Redesigning a minibinder for a CO dehydrogenase flavoprotein domain

The surface this binder covers is an alanine-rich sheet with an exposed edge strand, bordered by charged residues and a helix. It belongs to a CO dehydrogenase flavoprotein C-terminal domain-containing protein from Actinomycetes. The 71-residue minibinder pairs its first strand with that edge and lays its first helix across the sheet.

Target sequence: MRDRQSYQFALASAAVALDIVAGTIRGARVAVGGVATVPWRLPAVERELQGRPIDAGLFRRAGELSVAGAQPLRENGFKVELLQRTVERQLATVAAMP

Starting binder: MRLFIFKEKEGREGLSEAAREIIREMEKIMEEFAKERPDSLIRVAPAFILPDPDGEDPVLFFRIAFKAAKN

The predicted pose of the binder on its target:
Amino acid sequence: MRDRQSYQFALASAAVALDIVAGTIRGARVAVGGVATVPWRLPAVERELQGRPIDAGLFRRAGELSVAGAQPLRENGFKVELLQRTVERQLATVAAMP
Amino acid sequence: MRLFIFKEKEGREGLSEAAREIIREMEKIMEEFAKERPDSLIRVAPAFILPDPDGEDPVLFFRIAFKAAKN
Repeated sequence: MRDRQSYQFALASAAVALDIVAGTIRGARVAVGGVATVPWRLPAVERELQGRPIDAGLFRRAGELSVAGAQPLRENGFKVELLQRTVERQLATVAAMP
Repeated sequence: MRLFIFKEKEGREGLSEAAREIIREMEKIMEEFAKERPDSLIRVAPAFILPDPDGEDPVLFFRIAFKAAKN
């Protein structure tokens, strides 16, 4: 069964940007949002990334941190996990760019 | 400075006004980061807008620009 309204509303969103020099993250910008929410930056995640070398474990922790404590409504726990994995995946994708 | 624009997979015409606003705000946040670091190579991942759990792969709606990239 398909929910046609899913195309009308964002279910979850995340965007990441990294300033990488010689394998080290010099700066990061991480923002997330969900349905009916204005995106917001995640400074704690940005700070966790800054100054660190590229590392899959770091990106996993960043994903976990991105969803910690910022959930006013928890009706759909799977969307939290999707967002966490999305942030991790986006960071790995950015780090692999030429 | 090199600018890359990835095409939207689903197109914005099918997105709600709220979804389009979220995309615009994400783009603004990333553009400001790139402007703060004009001499740096900034790598930006696309914004994801994920579908409901109907079992399909995530649908990516993105528009990406590399600003201040060095060759």

All structures and binding changes here are computed, with none confirmed by experiment. Each candidate applies one or more swaps to the current lead, the best binder so far.

1. Met26His + Ala65Leu. The binder's helix residue Met26 rests against target Ser13, Ala14, Ala15, Ala31, Val32 and Pro39, while Ala65, on its second strand, has no steady contact. This candidate is predicted to outperform the start and becomes the current lead. His26 keeps those neighbors and adds a hydrogen bond to target Ser13, and Leu65 grazes target Met97. The new bond may explain the gain, though neither swap is tested alone.

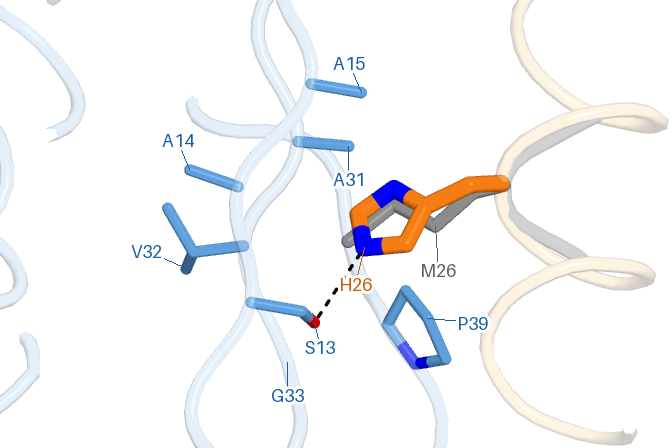
Met26His, with the old side chain gray, the new one orange, and target residues including Ser13, Ala15 and Pro39 blue. Only one of the repeated predictions is pictured each time, with dashes for its possible hydrogen bonds; a bond that most other predictions lack is treated as absent in the text.

2. Ile42Asn + Arg43Met + Phe61Thr. On the binder's first strand, Ile42 touches target Asp19, while Arg43 pairs with target Leu18, lies against Val94 and hydrogen-bonds to Met97's backbone. Binder Phe61 has no steady contact. The swaps seem to hurt badly in the prediction. No reliable bound arrangement emerges, so contacts cannot explain the loss.

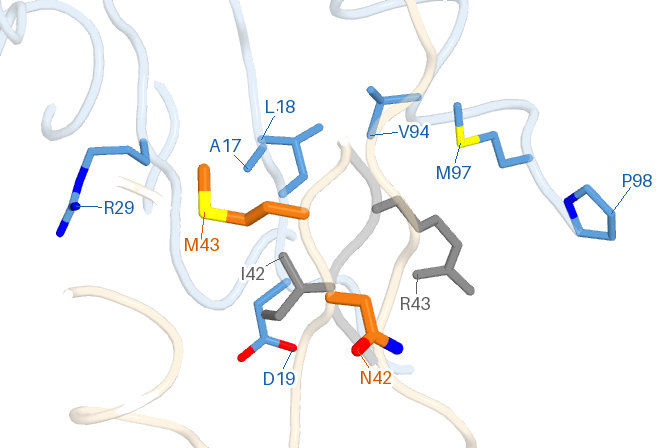
Arg43Met and Ile42Asn overlaid on the earlier pose, near target Leu18, Asp19 and Met97.

3. Arg43Leu changes that arginine alone. Modelled binding drops steeply. Leucine preserves the pairing with target Leu18 and the contact with Val94 and Met97, but its side chain cannot donate a hydrogen bond. Arginine's bond to the target backbone therefore looks important.

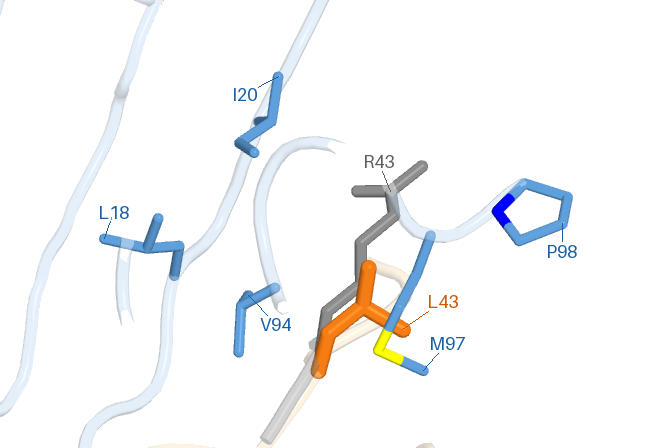
Arg43Leu beside target Leu18, Val94 and Met97.

4. Met1Asn alters the binder's first residue, which has no lasting target contact. The candidate is predicted to perform on par with the current lead and is not kept. Asn1 also stays off the interface, although binder Phe6 now meets target Leu82.

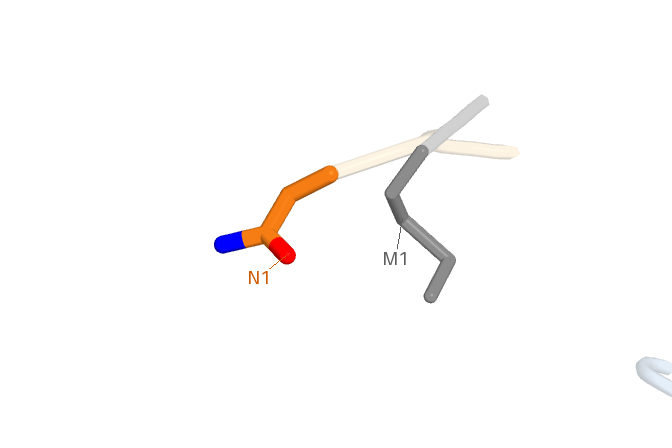
Met1Asn, with the old binder overlaid on the new pose and no target residue nearby.

5. Ile42Ala + Ala47Asp. Ile42 touches target Asp19, and Ala47, further along the binder strand, pairs with target Ala14 and sits against Gln90. The pair appears to hurt predicted binding severely, leaving no dependable pose. A charge may be hard to accommodate beside the target helix, but trimming Ile42 could also matter.

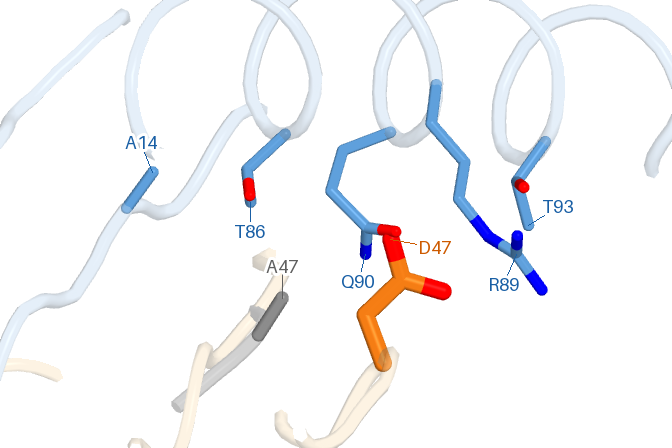
Ala47Asp overlaid on the earlier pose, near target Ala14, Thr86 and Gln90.

6. Glu25Lys + His26Ile + Glu36Asp. These helix residues respectively touch target Pro39, hydrogen-bond to Ser13 and form a salt bridge with Arg29. Computed binding falls. Lys25 moves to target Val38, Ile26 retains only target Ala15 and Pro39, and the shorter Asp36 loses the bridge. A poorer fit at position 26 is one plausible cause.

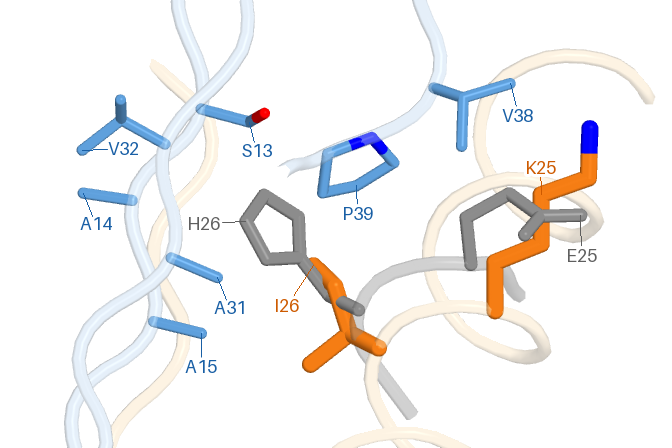
His26Ile and Glu25Lys near target Ser13, Val38 and Pro39.

7. Phe33Trp + Arg37Tyr. From the binder helix, Phe33 covers target Ala17 and Gly27 through Arg29. In the following loop, Arg37 forms a salt bridge with target Asp19 and bonds to Arg26's backbone. The candidate is predicted to fare far worse than the current lead and cannot be placed with confidence. Extra bulk, the lost charge or both may be responsible.

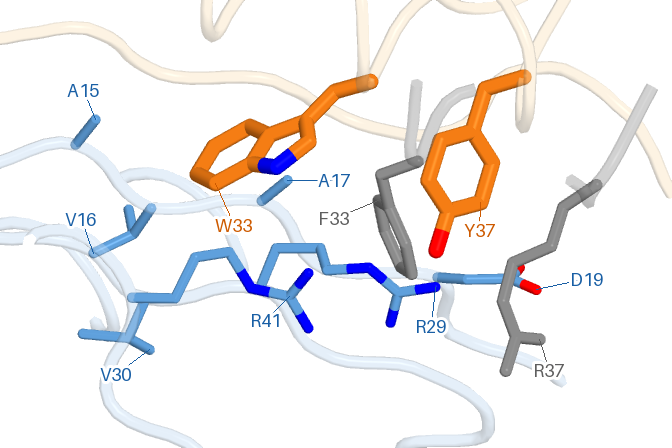
Phe33Trp and Arg37Tyr near target Ala17, Asp19 and Arg29.

8. Glu32Lys + Leu41Phe + Ala47Ile. Glu32 only brushes target Arg29, and Leu41 skims the area around target Asp19, whereas Ala47 belongs to the binder's paired strand. The swaps seem very damaging in the model, which finds no trustworthy pose. Branched isoleucine might crowd target Gln90, though its effect is not isolated.

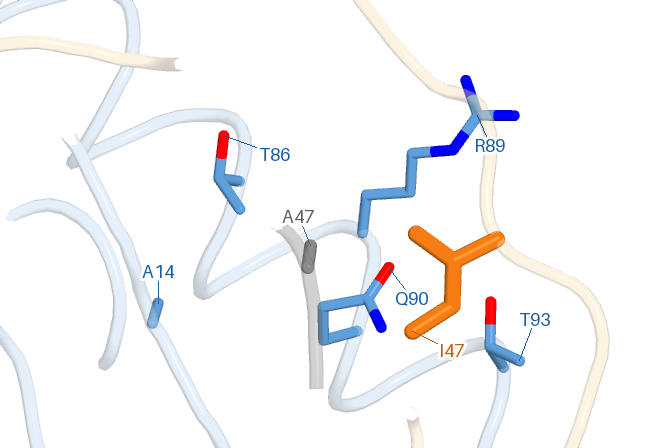
Ala47Ile overlaid on the earlier pose, near target Ala14, Gln90 and Thr93.

9. Met30Phe replaces a helix residue lying on target Ala15, Val16 and Arg29. Predicted binding declines. The ring reaches target Ala17 but leaves Arg29, and binder His26 and Ile29 both lose contacts. A rigid ring probably seats the helix less well than flexible methionine.

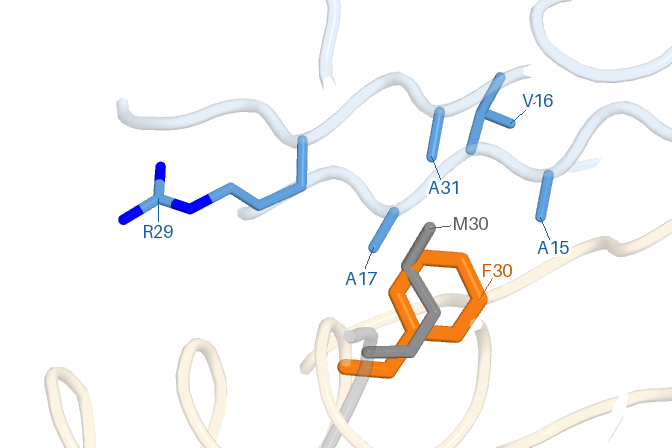
Met30Phe among target Ala15, Val16, Ala17 and Arg29.

10. Arg43Met + Ala45Ser. Arg43 bonds to the backbone of target Met97, and binder Ala45 pairs with target Val16 and contacts Gln90. This candidate is expected to perform far below the current lead, and its placement is uncertain. Like leucine, methionine lacks arginine's hydrogen-bond donors, which may be explanation enough. Serine's share is unknown.

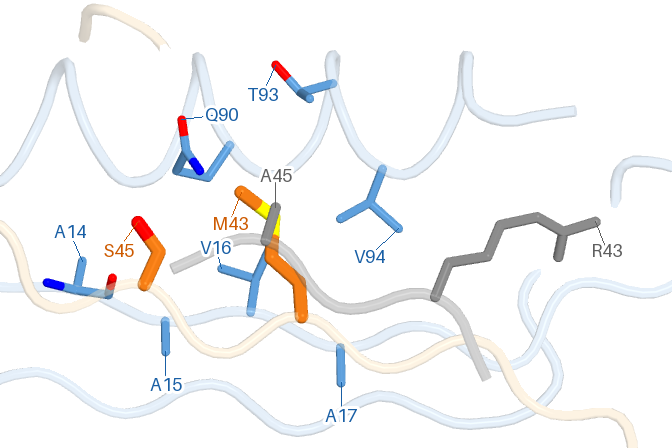
Arg43Met and Ala45Ser overlaid on the earlier pose, near target Val16, Gln90 and Val94.

11. Ile22Phe enlarges a helix residue that leans on target Pro39. The swap appears to cost a great deal of predicted binding. The ring meets target Ser13, Gly33 and Thr37 instead, the binder shifts, and His26 loses touch with target Ala14, Ala31 and Val32. The added bulk likely pushes the helix out of place.

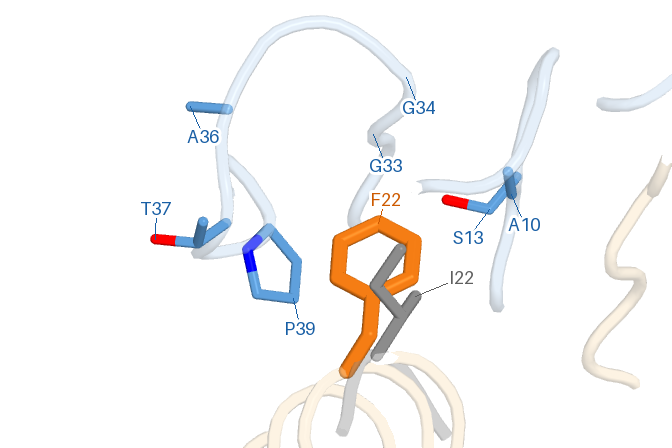
Ile22Phe near target Ser13, Gly33, Thr37 and Pro39.

12. Pro46Ile. Midway along the binder's first strand, Pro46 touches target Ala15 and makes a backbone hydrogen bond to target Gln90. Modelled binding rises, making this the current lead. Ile46 keeps the Ala15 contact without that bond, while binder Arg63 and Leu65 reach target Thr93, and binder Lys67 reaches target Met97. Isoleucine suits strands better than proline does, which may help the neighboring strand settle against the target helix.

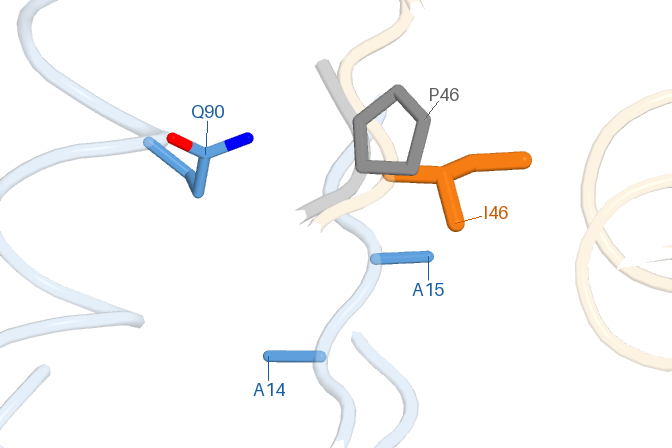
Pro46Ile beside target Ala14, Ala15 and Gln90.

13. Ile49Leu + Leu65Phe. Ile49 pairs with target Ala12 and nestles against Leu82 and Thr86, while binder Leu65 touches target Thr93. Predicted performance is about level with the current lead, which stays. Leu49 adds backbone pairing with target Leu11, but the second strand loses its new contacts. The effects may cancel.

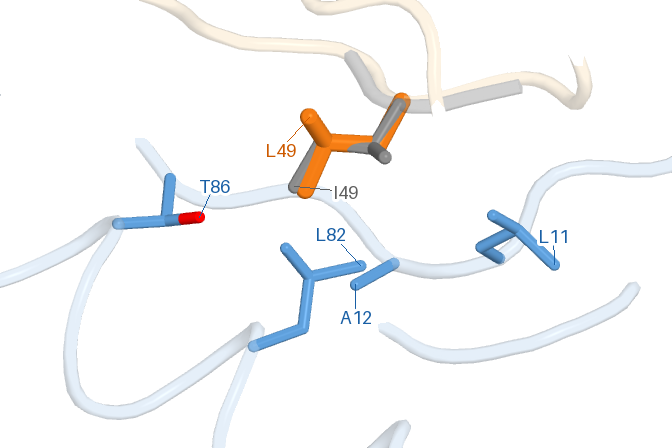
Ile49Leu among target Leu11, Ala12, Leu82 and Thr86.

14. Glu36Thr replaces the helix's salt-bridge partner for target Arg29. The swap seems to do little in the model and is set aside. Thr36 makes no steady contact, suggesting that the bridge is dispensable, as those exposed to water often are.

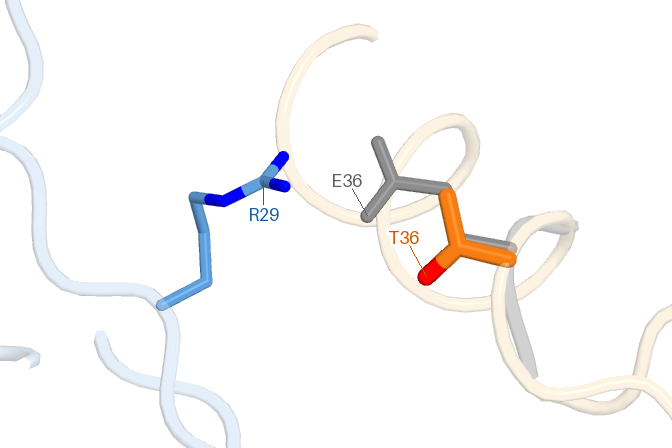
Glu36Thr beside target Arg29.

15. His26Tyr changes the ring that hydrogen-bonds to target Ser13. Computed binding holds steady, and histidine stays. Tyrosine keeps that bond and adds others to the backbone of target Ser13 and Gly33, but binder Ile29 loses its hold on target Arg29 and Pro39. Either polar ring appears to suit the site.

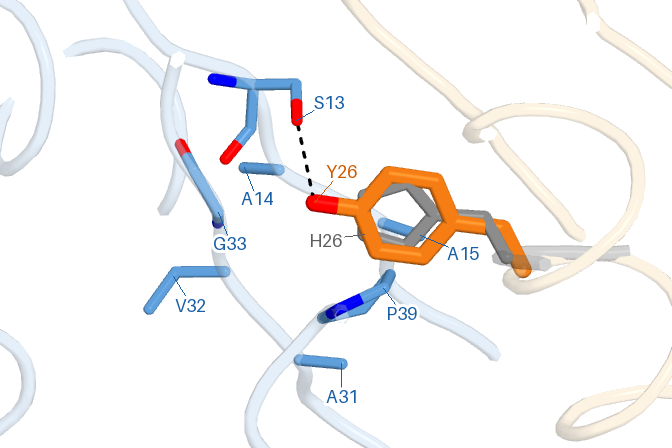
His26Tyr near target Ser13, Gly33 and Pro39.

16. Phe48Ile + Pro51Arg + Ile64Leu. Strand residue Phe48 rests on target Ser13, loop residue Pro51 grazes target Tyr7, and binder Ile64 has no steady contact. The candidate is predicted to beat the current lead and replaces it. Ile48 only brushes target Ala12 and Ser13, Arg51 skims target Phe9, and Leu64 remains off the interface. Binder Arg43 regains contact with target Val94, but the contacts do not clearly explain the gain.

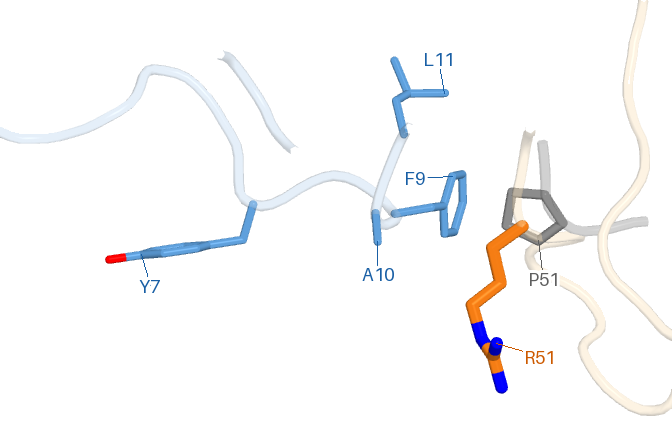
Pro51Arg near target Tyr7, Phe9 and Leu11.

17. Ile46His alters the strand residue lying against target Ala15. The swap seems to hurt predicted binding. Histidine keeps that contact and restores the backbone bond to target Gln90, but binder Val59 leaves target Leu82 and binder Arg63 loses a hydrogen bond to target Thr93. Like proline, histidine may support the strand's shape less well than isoleucine.

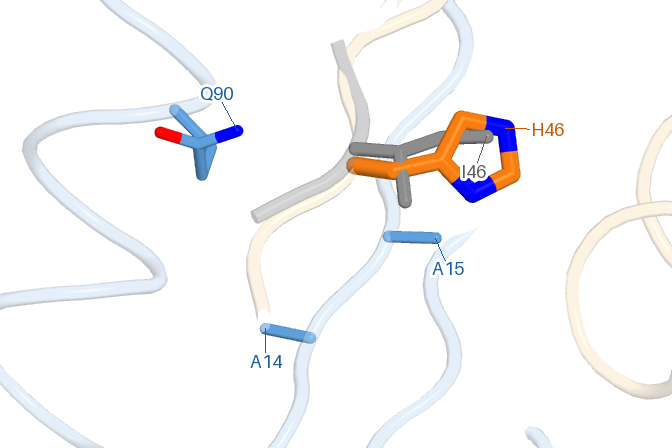
Ile46His beside target Ala14, Ala15 and Gln90.

18. Ala18Glu + Leu50Phe. The binder's helix residue Ala18 has no steady contact, and its strand residue Leu50 lightly touches target Ala10 and Leu11. Modelled binding is about unchanged, so neither swap is kept. Glu18 grazes target Val35, and Phe50 spreads over target Tyr7 through Ala10. Covering more of this stretch apparently offers little.

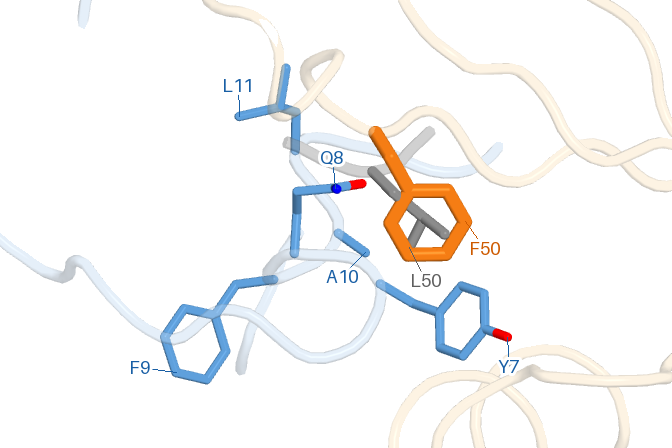
Leu50Phe alongside target Tyr7 through Leu11.

19. Met30Asp + Glu36Asp + Leu41Phe. Met30 covers target Ala15 through Ala17 and Arg29, Glu36 bridges to that same arginine, and Leu41 brushes target Leu18 and Asp19. The candidate is predicted to perform far worse than the current lead. Asp30 gains a salt bridge to target Arg29 but gives up the nonpolar contacts, Asp36 loses its bridge, and Phe41 stays peripheral. Placing a charge over the alanine patch is the likeliest problem.

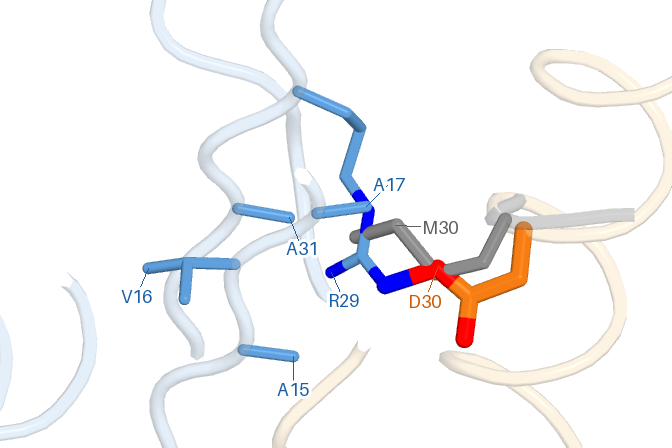
Met30Asp near target Ala15, Ala17 and Arg29.

The best design overall is candidate 16, carrying Met26His + Pro46Ile + Phe48Ile + Pro51Arg + Ile64Leu + Ala65Leu. It is predicted to bind far better than the start, with a confidently modelled interface.

Final binder: MRLFIFKEKEGREGLSEAAREIIREHEKIMEEFAKERPDSLIRVAIAIILRDPDGEDPVLFFRLLFKAAKN

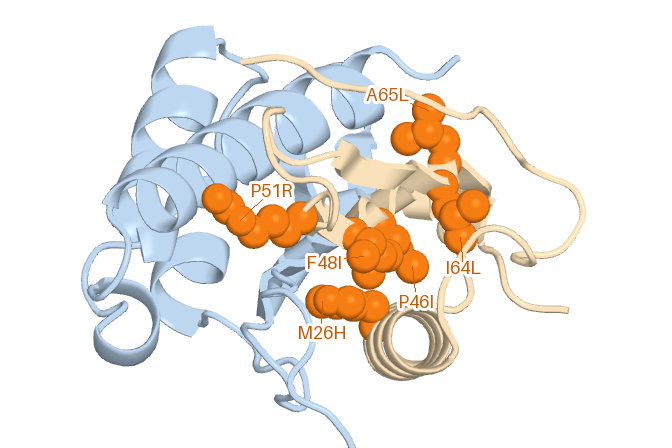
The final complex, with the target pale blue, the binder pale orange and side chains that differ from the start as orange spheres.

The predictions favor a binder that extends the target's sheet, with positions 43, 45, 47 and 49 pairing to target Leu18, Val16, Ala14 and Ala12. Along that strand they favor arginine at 43, to reach the backbone of target Met97, and isoleucine at 46. Isoleucine or leucine appears to serve at 49. Alanine is the cautious choice at 45 and 47, although alternatives appear only alongside other swaps.

On the binder helix, the predictions favor a hydrogen-bonding ring at 26, flexible nonpolar methionine at 30 and isoleucine at 22. Phe33 and Arg37 are best kept, since replacing them together is costly in the model, while the salt bridge from 36 is optional. The things to avoid are phenylalanine at 22 or 30, a purely nonpolar side chain at 43 and, more tentatively, a negative charge at 30 or 47.